The target is a DUF1579 domain-containing protein.

Target sequence: MSDHTDAQLQALDRLVGTWRVTGGSEGTVTYRWLEGGHFLVQDVDLTQEGMRIKGMEVIGRERPFGADAPGADLRSWYYDSQGSTFAYVYELEGDTLTIWSGEKGSPAYYKGTFDAAGTSVTGAWVYPGGGGYDSAMTRVS

Starting nanobody, numbered sequentially along the chain: QLQLVESGGGLVQAGGSMRLSCAASRNLLGFEKGWHRQAPGKQRELVAKIFIKSIDYADSVKGRFTISRDNTKNTVYLQMNSLKVEDTAVYYCAAKDVREDETYWGQGTQVTVSS

Backbone model:
């Protein structure tokens, strides 16, 4: 159950469920709330460039030991079977999902848009130097 | 630290074929992989690059050269067919970490095409 007083975090409920991913990576991702409603957990099972990637990502507001309140950003850490440890910042404004690598405003980011039915997200990863790839997901459940 | 080592260069007659290999010290998942070349007195130029499903070739090599990769072997290949004297150059393997916008280079391998 998400924290009902945190509208930005609660808006990520639109991601809950299982999605088929297509484009630069192919496979499935599953989002669920961790008990307590403070963190959205993504499980990743994708293939990219012939390599299977299994991973997990925990998305929410950080509250370090001793902090009086959670931090301002919706931050995540991502870990996978290739040894990756990536940090992101999530923004969902209207139907537009933006995922910044590292910090908000990064030149490396994902931007995608939900369709009207909320059953697909279509977008792309953008990288410094003009590279990138298309990435879409379609709800399975 | 990423290290790249090219092999497969040498002398070949015009019209012939040659395959270059690039061994990486780690897997190249998430890297844009490429081959560049530099002929005497000229600037280094892109020959071919591959990232995810995107493959690009210089106009001068389209239809003759093929880039490929095997990430399970940490290797990038360049198959060069119908070679011309103007393909003579030092060929460099390149890998760009797309998230950091940083390019790693091999030391190069000489390809000489004789008439």

Every structure and outcome here is a computed prediction, and none is a laboratory measurement.

The first mutant combines p.Ile52Tyr in CDR2 with p.Val98Tyr in CDR3. In the starting baseline, Ile52 rests against the target's Gly24, Gln48, Glu49 and Tyr133, with a backbone hydrogen bond to Glu49, while Val98 touches target Tyr127. The pair is inferior by the score and is dropped. The nanobody has no reliable placement, perhaps because one or both rings fit poorly where smaller aliphatic side chains sat.

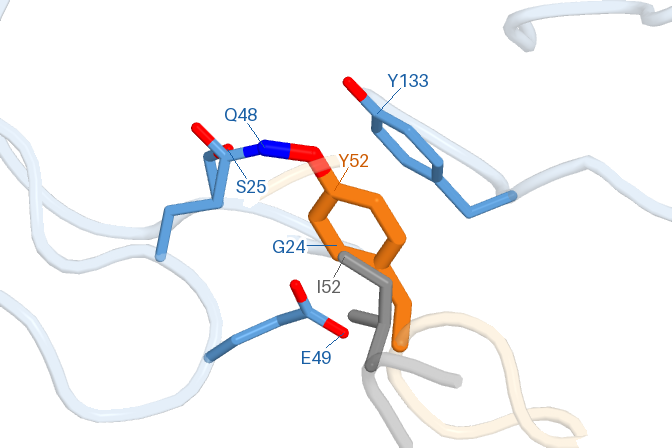
The p.Ile52Tyr site, with the old side chain gray, the new one orange, and target Gly24, Gln48, Glu49 and Tyr133 blue. Only one of the repeated predictions is pictured each time, with dashes for its possible hydrogen bonds; the text follows the consensus of the predictions, so the two can differ.

Next come p.Leu29Phe, p.Ile52Val and p.Lys96His. Leu29 in CDR1 lies across target Gln48, Glu49, Met51, Ile53 and Gln82, Ile52 sits by target Gly24 and Tyr133, and Lys96 in CDR3 grazes target Pro128 and Gly129. By the score this mutant is inferior, so the baseline stays. Its pose is uncertain, though enlarging one well-packed side chain while shortening another could spoil the fit.

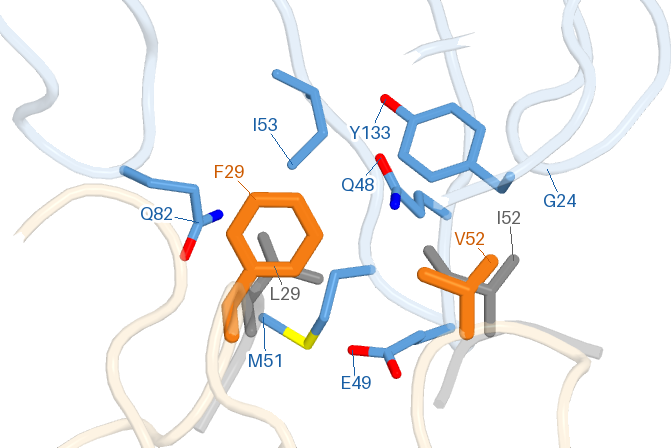
The p.Leu29Phe and p.Ile52Val sites beside target Gln48, Glu49, Met51 and Tyr133.

The mutations p.Leu28Arg and p.Val98Trp replace a CDR1 leucine that only brushes target Glu49 and the valine on target Tyr127. The result is far inferior by the score and is set aside. No dependable pose shows whether the added charge or the bulky indole is responsible.

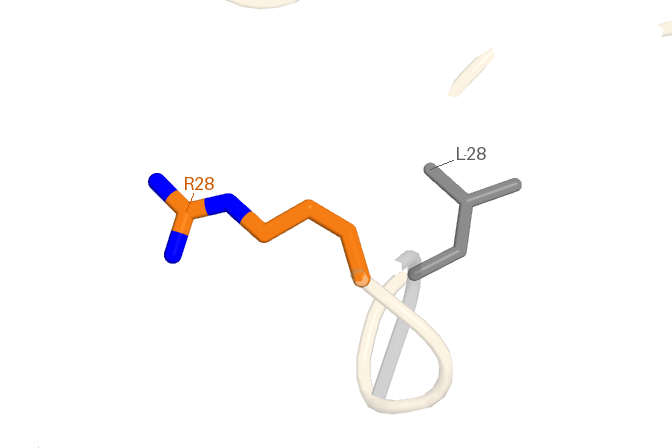
The p.Leu28Arg site, overlaid on the baseline pose, with no target residue near enough to draw.

Another mutant pairs p.Phe51Leu with p.Arg99Trp. Phe51 in CDR2 contacts target Tyr127 and Tyr133, while Arg99 in CDR3 lies along target Phe86, Tyr88 and Tyr127 and hydrogen-bonds to Tyr88. This mutant is superior by the score and becomes the baseline. Leu51 keeps only the Tyr127 contact, and Trp99 meets target Ala108, Trp125 and Tyr127. That largely nonpolar patch may suit an uncharged side chain, although neither mutation is tested alone.

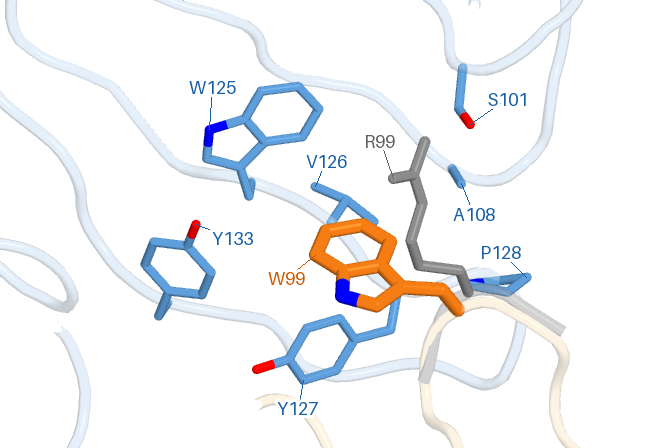
The p.Arg99Trp site with target Ala108, Trp125 and Tyr127.

With p.Lys33Tyr and p.Val98Tyr, tyrosines replace the CDR1 lysine that forms a salt bridge with target Glu49 and the valine touching target Tyr127. The score rates this mutant far inferior, leaving the baseline unchanged. Its placement is unresolved. Tyrosine cannot supply the positive charge that pairs with Glu49, and the ring at binder position 98 may add to the cost.

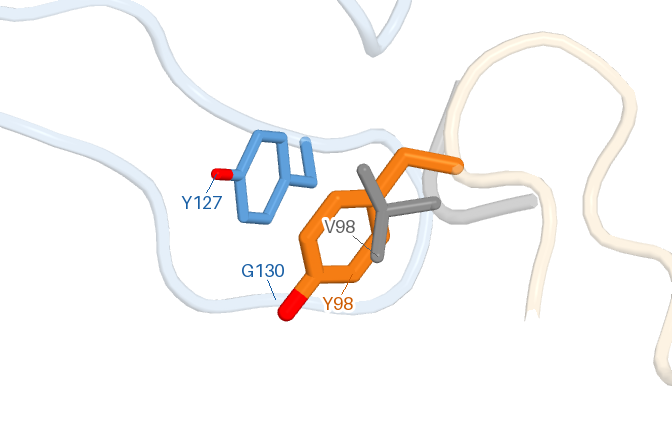
The p.Val98Tyr site, overlaid on the baseline pose, near target Tyr127 and Gly130.

The pair p.Lys33His and p.Trp99Phe alters the same salt-bridging lysine and the tryptophan resting on target Ala108, Trp125 and Tyr127. It proves far inferior by the score and is discarded. The new contacts cannot be read with confidence, but histidine, being shorter than lysine and mostly neutral, is probably a poor partner for target Glu49. The smaller ring at binder position 99 could also contribute.

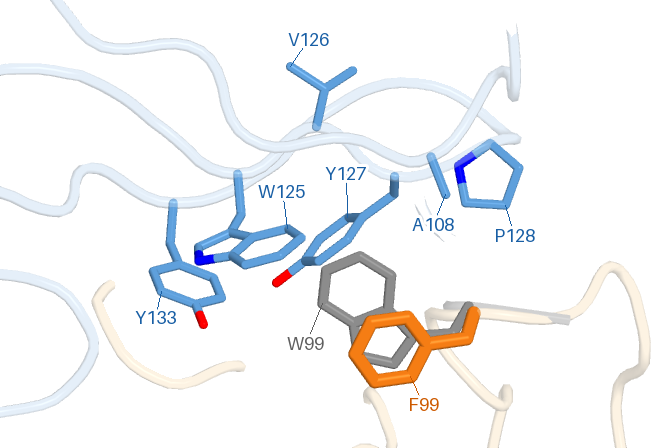
The p.Trp99Phe site, overlaid on the baseline pose, with target Ala108, Trp125 and Tyr127.

The next mutant carries p.Ile52Leu and p.Lys96Arg. Ile52 still touches target Gly24, Gln48, Glu49 and Tyr133, whereas Lys96 has no consistent partner. Superior by the score, it takes over as the baseline. Leu52 keeps the same neighbors and the backbone hydrogen bond, and Arg96 makes no lasting contact, so the contacts do not explain the gain. Moving the branch point of residue 52 away from the backbone may ease its fit.

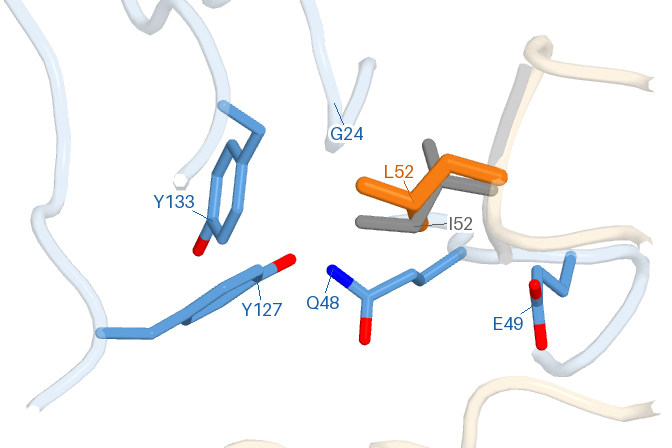
The p.Ile52Leu site among target Gly24, Gln48, Glu49 and Tyr133.

On its own, p.Val98Met changes the valine that leans on target Tyr127. The mutant is superior by the score, and the methionine is carried forward. Met98 touches the same tyrosine. Its longer, flexible chain plausibly molds to the aromatic ring better than either a short valine or the rigid rings tried earlier.

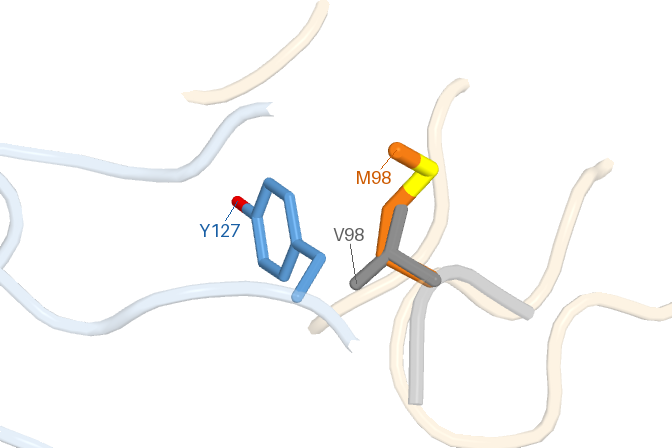
The p.Val98Met site beside target Tyr127.

The single mutation p.Leu52Ile returns isoleucine to the place where leucine contacts target Gly24, Gln48, Glu49 and Tyr133. This is inferior by the score, so Leu52 stays. Ile52 lacks the Gln48 contact. Elsewhere, binder Asn71 loses a hydrogen bond to target Glu49 and binder Trp99 parts from target Tyr133, although binder Leu29 gains contact with Glu49. Because the two side chains are isomers, the preference for leucine probably reflects shape.

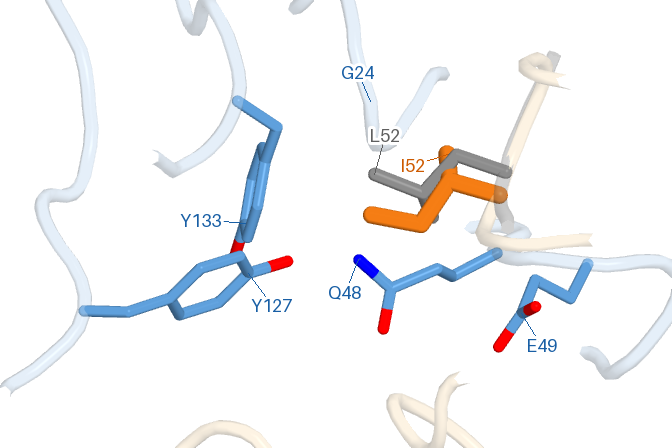
The p.Leu52Ile site with target Gly24, Gln48, Glu49 and Tyr133.

Three mutations arrive together in p.Leu51Phe, p.Leu52Met and p.Trp99Val. Beforehand, Leu51 touches target Tyr127, Leu52 has the neighbors just described, and Trp99 spans target Ala108, Trp125, Tyr127, Pro128 and Tyr133. The combination is superior by the score and becomes the baseline.

Phe51 now reaches target Tyr127, Gly132 and Tyr133, Met52 preserves the leucine's contacts, and Val99 keeps Ala108 and Tyr127. Binder Arg96 gains hydrogen bonds to the backbone of target Pro128 and Gly130, and binder Asp101 settles against Pro128, while binder Asn71 loses a hydrogen bond to target Glu49. A smaller residue 99 may let CDR3 sit closer to the target's Pro128 region, but the credit belongs to the set.

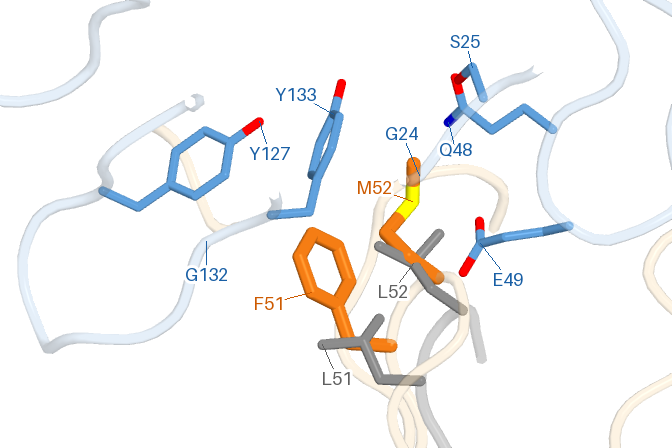
The p.Leu52Met and p.Leu51Phe sites with target Gly24, Glu49, Tyr127, Gly132 and Tyr133.

In the mutant with p.Gly30Asn, p.Lys53Asn and p.Met98Tyr, each CDR changes. Gly30 makes a backbone hydrogen bond to target Glu49, Lys53 bonds to the backbone of target Gly23 and pairs with target Glu26, and Met98 touches target Tyr127 and Gly131. By the score it is far inferior, and the baseline holds. No trustworthy pose emerges. Losing glycine's backbone freedom, removing a salt bridge and adding a rigid ring are all possible causes.

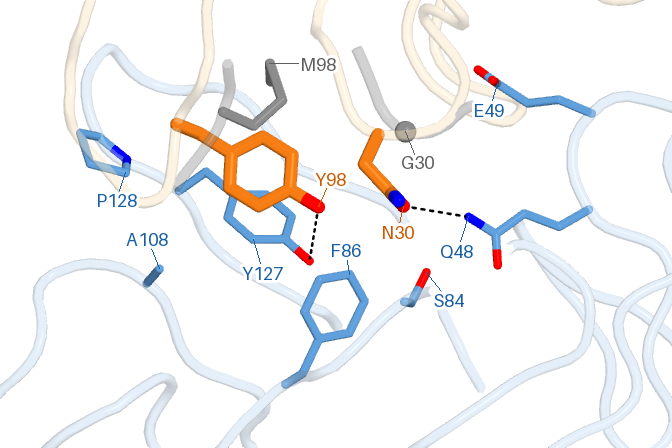
The p.Met98Tyr and p.Gly30Asn sites with target Gln48, Glu49, Phe86 and Tyr127.

The mutations p.Asn27Phe and p.Asp101Thr affect a CDR1 asparagine that skims target Gln82 and the CDR3 aspartate against target Pro128. The mutant is far inferior by the score and is not kept. Both new residues retain those contacts, but binder Arg96 loses its hydrogen bond to target Gly130. Asp101 may help position that arginine, though so small a change in contacts hardly explains so large a drop.

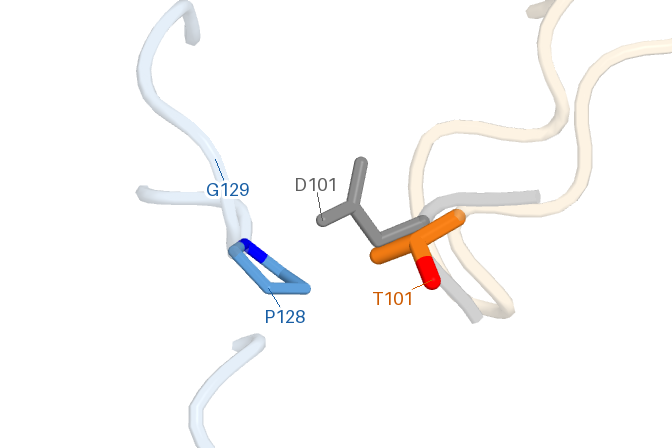
The p.Asp101Thr site next to target Pro128 and Gly129.

Next, p.Lys33Gly and p.Phe51Arg replace the lysine paired with target Glu49 and the phenylalanine against target Tyr127, Gly132 and Tyr133. This mutant is far inferior by the score, and the baseline remains. Its position on the target is uncertain. The likely costs are that glycine cannot form the salt bridge and that arginine brings a charge to a largely aromatic surface.

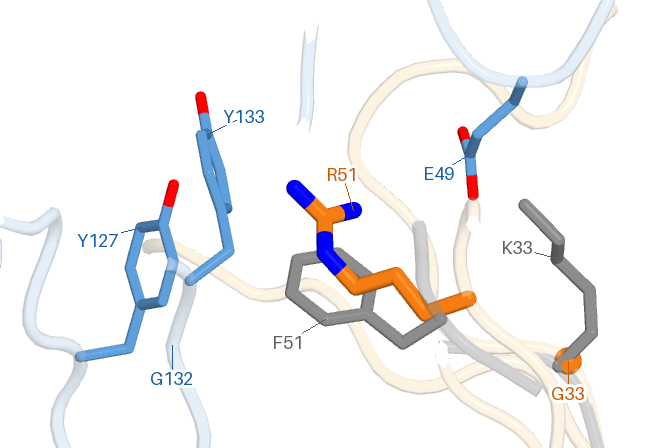
The p.Phe51Arg and p.Lys33Gly sites, overlaid on the baseline pose, with target Glu49, Tyr127 and Tyr133.

Another mutant combines p.Met52Phe, p.Met98Val and p.Val99Met. Met52 contacts target Gly24, Gln48, Glu49 and Tyr133, Met98 lies on target Tyr127 and Gly131, and Val99 on target Ala108 and Tyr127. The outcome is far inferior by the score, so none is adopted. The contacts persist except that Val98 misses Gly131. Valine is already seen to be less favored than methionine there, and extra bulk at binder positions 52 and 99 may compound the loss.

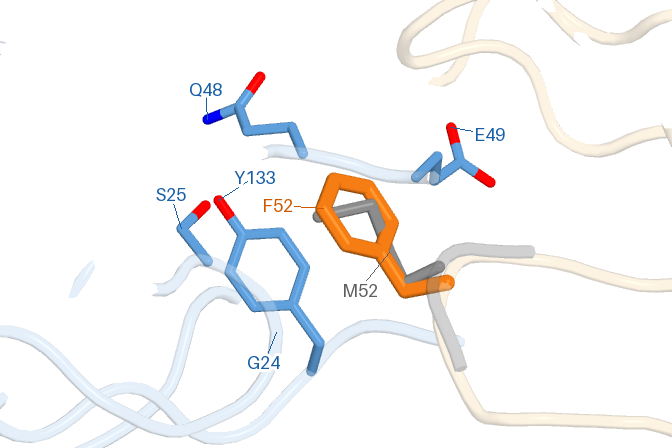
The p.Met52Phe site with target Gly24, Gln48, Glu49 and Tyr133.

The pair p.Arg96Lys and p.Val99Arg changes the arginine bonded to the backbone of target Pro128 and Gly130 and the valine on target Ala108 and Tyr127. By the score it is far inferior and is dropped. Lys96 only grazes Pro128, while Arg99 lies against target Phe86 and Tyr127 and hydrogen-bonds to target Tyr88 and Ser101. These new bonds may not repay the lost backbone bonds and the cost of partly burying a charge.

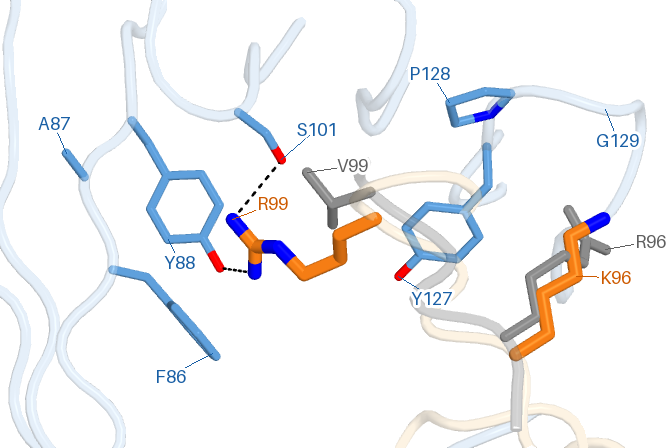
The p.Val99Arg and p.Arg96Lys sites with target Phe86, Tyr88, Ser101, Tyr127 and Pro128.

The best design overall is the tenth mutant, far superior to the start by the score and with a confidently predicted interface. It differs from the start by p.Ile52Met, p.Lys96Arg, p.Val98Met and p.Arg99Val.

Final sequence: QLQLVESGGGLVQAGGSMRLSCAASRNLLGFEKGWHRQAPGKQRELVAKIFMKSIDYADSVKGRFTISRDNTKNTVYLQMNSLKVEDTAVYYCAARDMVEDETYWGQGTQVTVSS

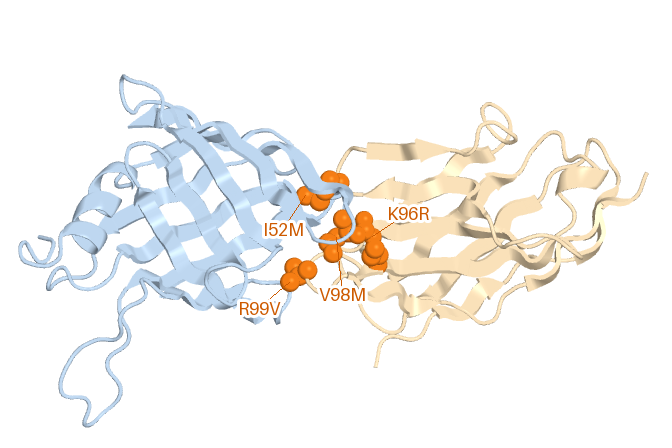
The whole final complex, with the target pale blue, the binder pale orange, and side chains that differ from the start as orange spheres.

The predictions favor a binder that surrounds target Glu49, with salt bridges from Lys33 and framework Arg69 and backbone hydrogen bonds from Gly30 and residue 52. Binder Leu29 covers target Met51 and Ile53 nearby, and binder Lys53 pairs with target Glu26. Around target Tyr127 and Tyr133, they favor nonpolar binder side chains: phenylalanine at 51, methionine or leucine at 52, methionine at 98 and a compact valine at 99. Arginine at binder position 96 reaches the backbone of target Pro128 and Gly130, with binder Asp101 alongside.

The predictions disfavor mutants that lose the binder's positive charge at 33, carry aromatic rings at 52 or 98, or place arginine at 51 or 99. Only leucine over isoleucine at 52 and methionine over valine at 98 rest on single mutations, so the other preferences are inferences from combined changes and modelled contacts.